# Antibody variants against a Bacillota nitrite/sulphite reductase domain protein

The target is a nitrite/sulphite reductase 4Fe-4S domain-containing protein from Bacillota.

Target sequence: MNMHAYLGGKMKTSVIIHGLHNEFSLDQMKACISLAEKYGGSFRHVVTGIQITGIDKDDKEALIAELPDGVTTVIHRGVNSLIACVGKGKCKNGQMETAELADYIERKHYGRKTSHKCKIGISGCGRNCPDSMVKDIAFIGTSQGFMLAVGGNTGMRPEAGKILMRKLSVEQAKKAADILIDWYAENGEPKERMGKLLERLGNPLENKTL

Starting antibody Fv, numbered sequentially along each chain: VH: QVQLKESGPGLVAPSQSLSITCTVSGFSLTEYNVNWVRQPPGKGLEWLGMILGGGITAYNSALKSRLSISKDNSKSQVFLKMNSLHTDDTARYYCARANGFILAYWGQGTTLTVSS VL: DIQMTQSPASLSASVGETVTITCRASGNINENLAWYQQKQGKSPQLLVYYADLLADGVPSRFSGSGSGTQYSLKINSLQPEDFGSYYCQHISRAPWTFGGGTKLEIK

Backbone model:
Amino acid sequence: MNMHAYLGGKMKTSVIIHGLHNEFSLDQMKACISLAEKYGGSFRHVVTGIQITGIDKDDKEALIAELPDGVTTVIHRGVNSLIACVGKGKCKNGQMETAELADYIERKHYGRKTSHKCKIGISGCGRNCPDSMVKDIAFIGTSQGFMLAVGGNTGMRPEAGKILMRKLSVEQAKKAADILIDWYAENGEPKERMGKLLERLGNPLENKTL
Amino acid sequence: QVQLKESGPGLVAPSQSLSITCTVSGFSLTEYNVNWVRQPPGKGLEWLGMILGGGITAYNSALKSRLSISKDNSKSQVFLKMNSLHTDDTARYYCARANGFILAYWGQGTTLTVSS
Amino acid sequence: DIQMTQSPASLSASVGETVTITCRASGNINENLAWYQQKQGKSPQLLVYYADLLADGVPSRFSGSGSGTQYSLKINSLQPEDFGSYYCQHISRAPWTFGGGTKLEIK
Repeated sequence: MNMHAYLGGKMKTSVIIHGLHNEFSLDQMKACISLAEKYGGSFRHVVTGIQITGIDKDDKEALIAELPDGVTTVIHRGVNSLIACVGKGKCKNGQMETAELADYIERKHYGRKTSHKCKIGISGCGRNCPDSMVKDIAFIGTSQGFMLAVGGNTGMRPEAGKILMRKLSVEQAKKAADILIDWYAENGEPKERMGKLLERLGNPLENKTL
Repeated sequence: QVQLKESGPGLVAPSQSLSITCTVSGFSLTEYNVNWVRQPPGKGLEWLGMILGGGITAYNSALKSRLSISKDNSKSQVFLKMNSLHTDDTARYYCARANGFILAYWGQGTTLTVSS
Repeated sequence: DIQMTQSPASLSASVGETVTITCRASGNINENLAWYQQKQGKSPQLLVYYADLLADGVPSRFSGSGSGTQYSLKINSLQPEDFGSYYCQHISRAPWTFGGGTKLEIK
């Protein structure tokens, strides 16, 4: 066999899909299965979601455009992770409900481009099951409201988030998230994580009334 | 229920190497950080190092040249290895699961004696 | 690296008294501080996290406070079960160093 044909435009790639609150409805899953079949892909479970593998690189944008409502893709540089525990009402230890805040942030900010990744954690109590304190933005429920910390990471030198506010209502937490993510999107330099921006520019929430 | 249990050799000669195993249950090693802490007899707590859910490690600065932390997620085991043991390494060795970086769950510890 | 200086190293008190233990950090730790209790012959147990939040099951006679580089653990109306050793630990950035400890003994 002397065929050395180049398969240009047939390089394979993958897409990681993400359902709202890390959940997929049955209808969403059926739609994603149909998309995988249409583009010749298959599924793999990965840490950040479900991966559709083996698709033609040239088809990637078309597949993403056809994702059903409530299903997005994971992006490299941007708001690309939101983890929330089940919270008050579903967890015995929950001090704060998490679902409303998680839904707001995910619908408004998930997939927004930022200078580097932006990971967000929402814990219903101080047991901190989502490991929120190691994320760029952490909301941790207490009996008096959410505690807000910023700048955690698990890079080469692990660092806990810096506590910026306490006793936030859900509405105040939404406003804080908007300010932080907008600030990061506007001011981050290439490869700069939110914690480094906080060190460079100071606390964007200082003296703000939420 | 979250549980951690340390097991090790008990007695080791100077200049040899230590291997202590932390066997965990009630949580996934891919989701939580595990830390090692030691306590020499009659003395305080000394943080040794940790391994993150994703496998990144961090170590006590004074000991890092002699320490290695690894894990086997499928066996729910975390391993502490220490080379070039001295009698000063005699201590009770604990593993602990962190919530964030807070050591919320501790094992009962295992004693290592370094002696001729 | 951030070092924790804990004082006093030992403390004698009677049941019913109020005591305060302090920790000073060599740099700002932004309330990223935990307190642990270790009873004789037992593993440490978490008492306080993020400077002032009580762990589950910890009696309200314990309280933590502080900010920046200065932190305190206060125990009101000491009970017999409160005697033992107490440690602070910062969790700001690795390495996560402990204070030297305070041994609380019955007078």

All structures and effects described here are a model's predictions and have not been measured.

## Trial 1: heavy-chain Asn33Val + light-chain Asn30Leu + Leu53Glu + Ser92Lys

The starting design is our first reference. Its heavy-chain Asn33 grazes target Asp131. Light-chain Asn30 and Leu53 rest against target Lys162 and Thr142, while Ser92 shares a backbone hydrogen bond with target Ala160.

The predicted effect on binding is strongly detrimental. The model cannot place the variant reliably, so no single swap can be blamed.

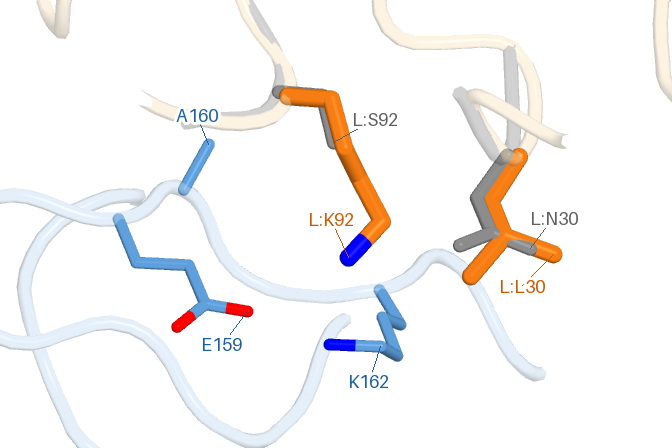
Light-chain Ser92Lys and Asn30Leu are overlaid on the earlier pose near target Glu159, Ala160 and Lys162, with old side chains gray, new ones orange and target residues blue. The close-ups each come from a single predicted structure, whose polar contacts are dashed; only those that persist from model to model count as bonds in the text.

## Trial 2: light-chain Tyr50Arg

Tyr50, in CDR-L2, lies against target Met133, Ile140, Met147 and Ile163, and its backbone hydrogen-bonds to target Arg166.

This variant is predicted to bind far less tightly than the reference. No dependable pose emerges, but a charged side chain probably suits this greasy patch much less than an aromatic ring does.

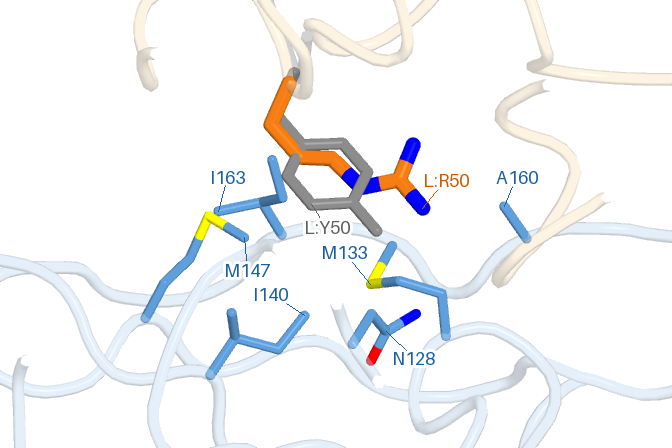
Light-chain Tyr50Arg is shown with target Met133, Ile140, Met147 and Ile163.

## Trial 3: heavy-chain Ile56Leu + light-chain Tyr50Phe + Ile91Ala + Trp96Tyr

Heavy-chain Ile56 brushes target Thr154 and Gly155. Light-chain Tyr50 covers the hydrophobic patch, Ile91 skims target Ala160, and Trp96 leans on target Pro158.

In the model, these swaps render the binder much less sticky, and its position is uncertain. Phenylalanine keeps the ring at position 50, but with three accompanying swaps we cannot tell whether the missing hydroxyl matters.

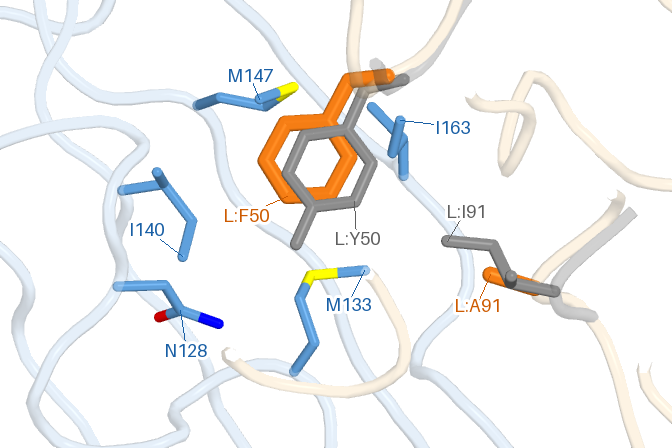
Light-chain Tyr50Phe and Ile91Ala are shown with target Asn128, Met133, Ile140, Met147 and Ile163.

## Trial 4: heavy-chain Ile56Val + Phe101Tyr + light-chain Tyr49Phe + Tyr50Leu

Heavy-chain Ile56 makes only glancing contact, whereas Phe101 nestles against target Val134, Pro158, Glu159 and Ala160. Light-chain Tyr49 touches target Gly126, and Tyr50 occupies its patch.

With these swaps, the modelled binder appears to bind far less tightly and has no settled pose. Losing Tyr50 is a plausible cause, though it is not isolated.

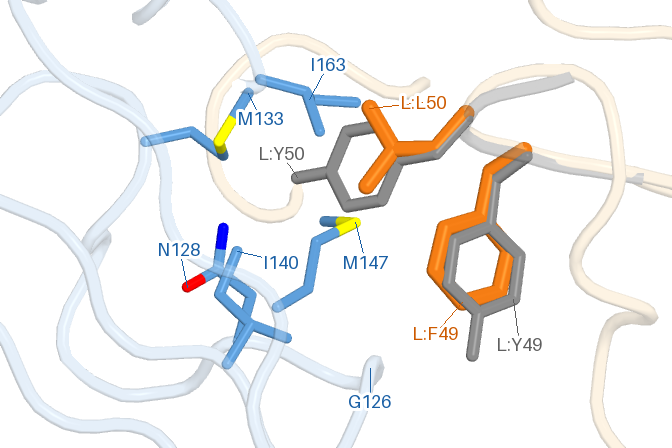
Light-chain Tyr50Leu and Tyr49Phe are overlaid on the earlier pose near target Gly126, Met133, Ile140 and Ile163.

## Trial 5: heavy-chain Leu52Ser

Leu52, in CDR-H2, sits against target Thr154.

The variant's predicted affinity decreases. Its placement is unreliable, but serine may simply be too short to maintain the contact.

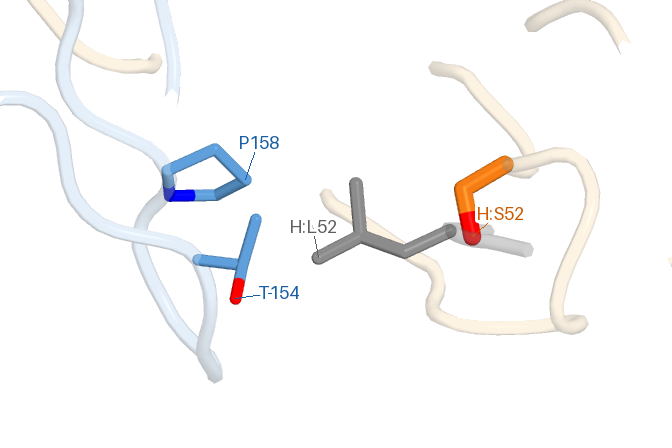
Heavy-chain Leu52Ser is shown with target Thr154 and Pro158.

## Trial 6: light-chain Tyr50Thr

Tyr50 still spans the target's methionine and isoleucine patch.

The computed effect on binding is severely detrimental, again without a trustworthy pose. Threonine offers a hydroxyl but probably cannot cover the surface that the ring does.

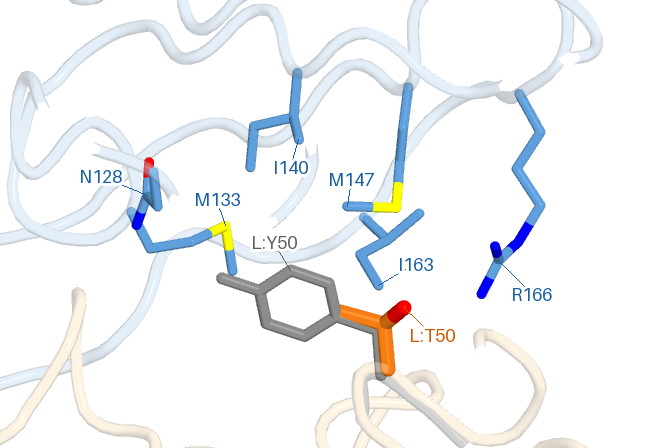
Light-chain Tyr50Thr is shown with target Met133, Ile140, Met147, Ile163 and Arg166.

## Trial 7: light-chain Asn30Tyr

Asn30, in CDR-L1, touches target Lys162.

This variant is predicted to bind far more tightly and becomes the reference. Tyr30 keeps that contact and adds a backbone-to-backbone hydrogen bond with target Ile163, which light-chain Glu31 now also touches. A ring can lie along lysine's hydrocarbon stem, and may thereby settle the loop against the target. The gain comes despite heavy-chain Asn99 and Tyr105 losing their hydrogen bonds to target Arg127.

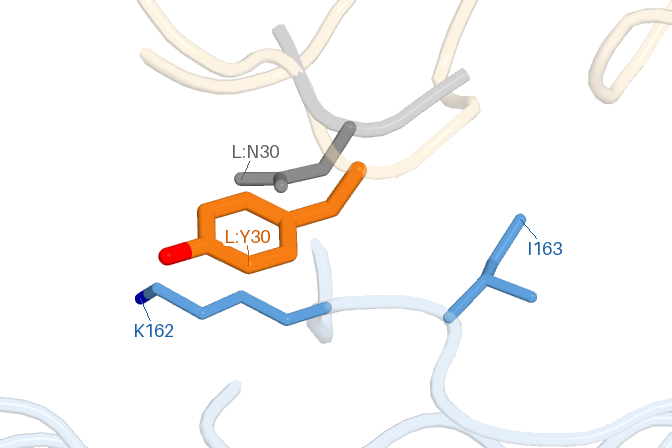
Light-chain Asn30Tyr is shown with target Lys162 and Ile163.

## Trial 8: heavy-chain Ile56Leu + light-chain Ala51Trp + Asp56Trp + Pro95Glu

Light-chain Asp56 forms a salt bridge with target Arg127. The other contacts are faint: heavy-chain Ile56 with target Thr154 and Gly155, light-chain Ala51 with target Arg166, and light-chain Pro95 with target Arg157.

These swaps leave the modelled binder much less sticky, with no convincing pose. Removing the salt bridge or crowding CDR-L2 with tryptophans could be responsible.

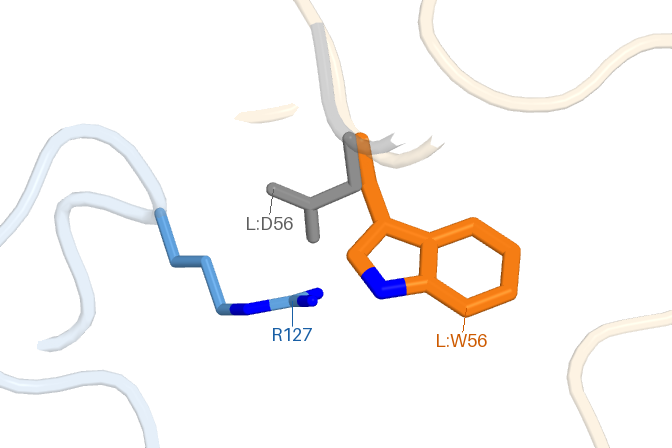
Light-chain Asp56Trp is overlaid on the earlier pose beside target Arg127.

## Trial 9: heavy-chain Gly100Leu + Phe101Tyr + light-chain Tyr49Glu + Arg93Lys

Heavy-chain Gly100 grazes target Asn128 and Asp131, and Phe101 meets target Val134, Pro158 and Ala160. Light-chain Tyr49 touches target Gly126, while Arg93 contacts target Glu159 and the like-charged Arg157.

In the prediction, the binder appears to bind far less tightly, despite new contacts. Leu100 packs against target Asn128, Asp131 and Met133, Tyr101 hydrogen-bonds to target Asn153's backbone, and Lys93 pairs with target Glu199. However, Glu49 makes no lasting contact, and light-chain Asp1 and Ala94 lose their bonds to target Arg157. These losses may outweigh the additions.

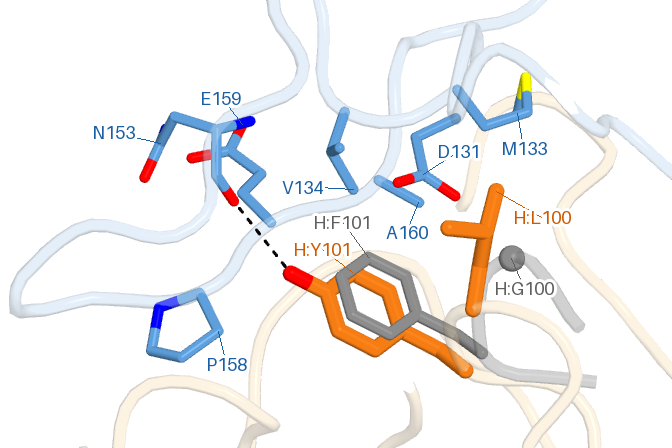
Heavy-chain Phe101Tyr and Gly100Leu are shown with target Asp131, Met133, Val134, Asn153 and Pro158.

## Trial 10: heavy-chain Asn99Lys + Gly100Asn + light-chain Leu53Phe + Ser92Ala

Heavy-chain Asn99 just reaches target Arg127, and Gly100 skims target Asn128 and Asp131. Light-chain Leu53 touches target Thr142, and Ser92 bonds through its backbone to target Ala160.

Predicted affinity increases, and all four swaps enter the reference. Lys99 forms a salt bridge with target Asp131, and Asn100 packs against target Asp131 and Met133. Phe53 spreads across target Gly126, Ile140, Thr142 and Met147, while Ala92 keeps the backbone bond. Light-chain Tyr49 and Tyr50 gain hydrogen bonds to target Gly126 and Asn128, respectively. Charge pairing and fuller hydrophobic coverage both plausibly help, but their shares are unknown.

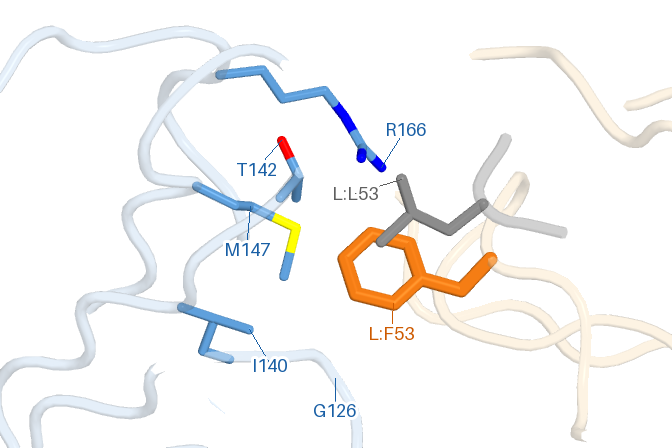
Light-chain Leu53Phe is shown with target Gly126, Ile140, Thr142 and Met147.

## Trial 11: heavy-chain Asn33Tyr

Asn33, in CDR-H1, has no persistent target contact in this reference.

The predicted effect on binding is neutral, and the swap is not kept. Tyr33 reaches target Thr154 and heavy-chain Asn100 gains target Asn128, but heavy-chain Met50 loses target Pro158, perhaps an even trade.

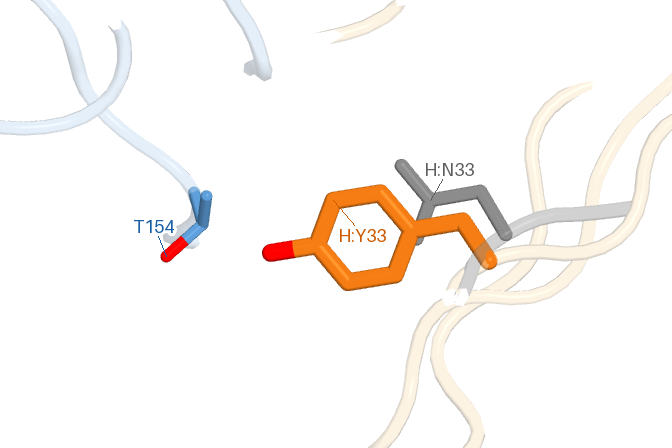
Heavy-chain Asn33Tyr is shown with target Thr154.

## Trial 12: heavy-chain Phe101Ser + light-chain Asp52Tyr + Ile91Leu + Trp96Gly

Heavy-chain Phe101 lies against target Val134 and Pro158 through Ala160. Light-chain Trp96 also meets target Pro158, Asp52 pairs with target Arg166, and Ile91 brushes target Ala160.

This variant is expected to bind far less tightly than the reference. Ser101 and Gly96 lose steady contact, Tyr52 touches target Arg166 without a salt bridge, and Leu91 remains marginal. Stripping two rings from around target Pro158 probably leaves a costly gap.

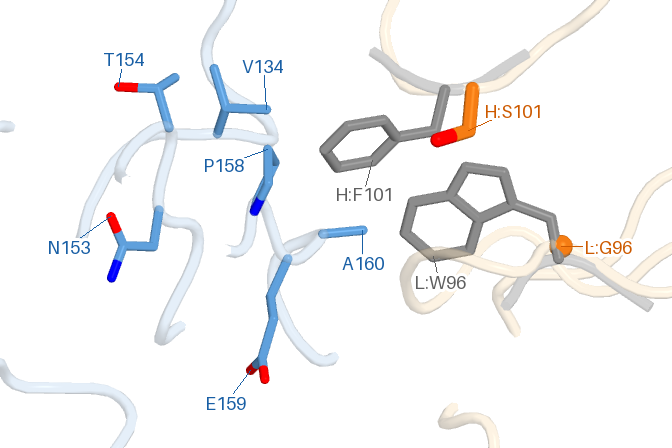
Heavy-chain Phe101Ser and light-chain Trp96Gly are shown with target Val134, Pro158, Glu159 and Ala160.

## Trial 13: light-chain Glu31Gly + Tyr49Trp + Ala51Val + Phe53Leu

Glu31 touches target Ile163 and pairs with target Arg166, which Ala51 grazes. Tyr49 hydrogen-bonds to target Gly126's backbone, and Phe53 covers target Gly126, Ile140, Thr142 and Met147.

Together, these swaps make the modelled binder much less sticky. Gly31 nearly loses contact, Trp49 drops the hydrogen bond, Val51 stays marginal, and Leu53 retains only target Thr142. New hydrogen bonds from CDR-H3 apparently cannot offset this thinner light-chain interface.

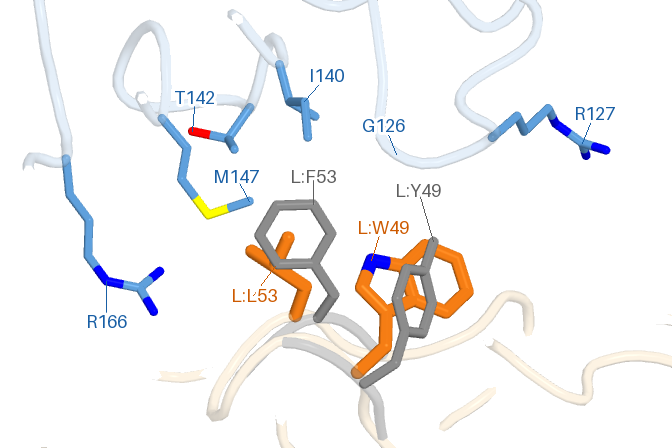
Light-chain Phe53Leu and Tyr49Trp are shown with target Gly126, Ile140, Thr142 and Met147.

## Trial 14: heavy-chain Asn33Tyr + Gly53Ser + Leu103Met + light-chain Glu31Gln

None of the three heavy-chain residues consistently touches the target. Light-chain Glu31 contacts target Ile163 and forms a salt bridge with target Arg166.

With these swaps, the binder appears to bind more tightly in the model, and it becomes the reference. Gln31 keeps target Ile163 and hydrogen-bonds to target Arg166, so a charge seems unnecessary here. Tyr33 brushes target Val134 and Thr154, while Ser53 and Met103 make no steady contact. Heavy-chain Asn100 gains a hydrogen bond to target Asn128's backbone. Asn33Tyr alone was neutral, and the contacts do not clearly explain the improvement.

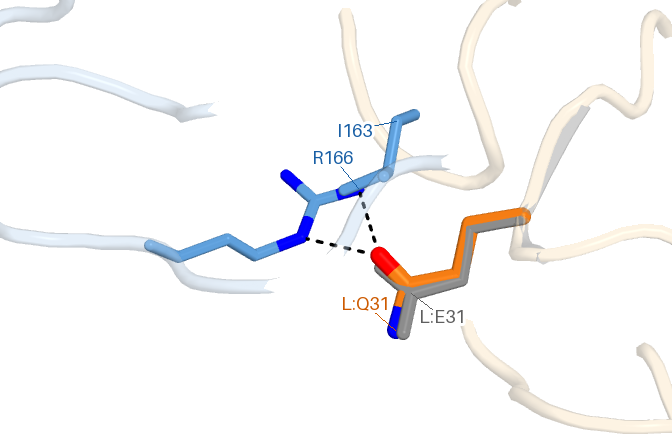
Light-chain Glu31Gln is shown with target Ile163 and Arg166.

## Trial 15: heavy-chain Leu52Glu

Leu52 now rests against target Thr154 and Pro158.

Predicted affinity is maintained, and the reference stands. Glu52 keeps target Thr154 and hydrogen-bonds to target Gly155's backbone, but light-chain Asp1 loses its salt bridge with target Arg157, among other exchanges. Given serine's earlier result, reach may matter more here than hydrophobicity.

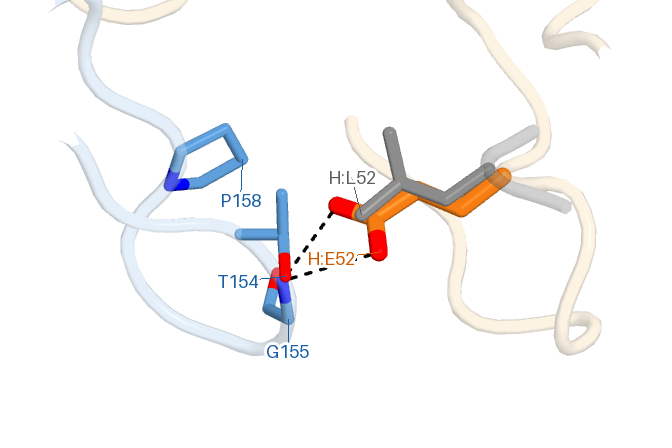
Heavy-chain Leu52Glu is shown with target Thr154, Gly155 and Pro158.

## The final design

The best design comes from trial 14 and is predicted to bind far more tightly than the start, with a confidently modelled interface. It carries heavy-chain Asn33Tyr + Gly53Ser + Asn99Lys + Gly100Asn + Leu103Met and light-chain Asn30Tyr + Glu31Gln + Leu53Phe + Ser92Ala.

Final sequence: VH: QVQLKESGPGLVAPSQSLSITCTVSGFSLTEYYVNWVRQPPGKGLEWLGMILSGGITAYNSALKSRLSISKDNSKSQVFLKMNSLHTDDTARYYCARAKNFIMAYWGQGTTLTVSS VL: DIQMTQSPASLSASVGETVTITCRASGNIYQNLAWYQQKQGKSPQLLVYYADFLADGVPSRFSGSGSGTQYSLKINSLQPEDFGSYYCQHIARAPWTFGGGTKLEIK

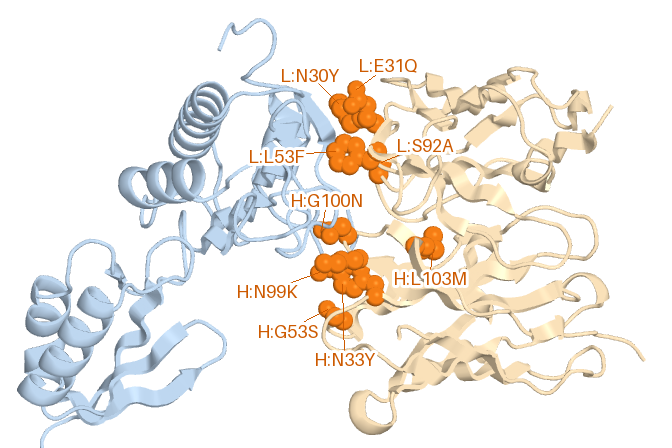
The final complex shows the target in pale blue, the binder in pale orange, and side chains changed from the start as orange spheres.

## What this target wants from a binder

The predictions favor aromatic rings at three sites. Light-chain Tyr30 lies against target Lys162 and gives the clearest single-swap gain. Light-chain Tyr50 and Phe53 cover the patch formed by target Met133, Ile140, Met147 and Ile163. Heavy-chain Phe101 and light-chain Trp96 flank target Pro158.

Around these, the favored designs supply polar partners: heavy-chain Lys99 and Asn100 for target Asp131 and Asn128, and light-chain Tyr49 for target Gly126. Light-chain Asp56, Asp1 and Asp52 pair with target Arg127, Arg157 and Arg166, respectively, with Gln31 also bonding to the last. Most of these preferences rest on grouped swaps or retained contacts, so they are less certain.

The predictions argue against replacing light-chain Tyr50, especially with arginine or threonine, and against shortening heavy-chain position 52 to serine. More tentatively, they disfavor stripping the rings around target Pro158 or removing the aspartates that face the target's arginines.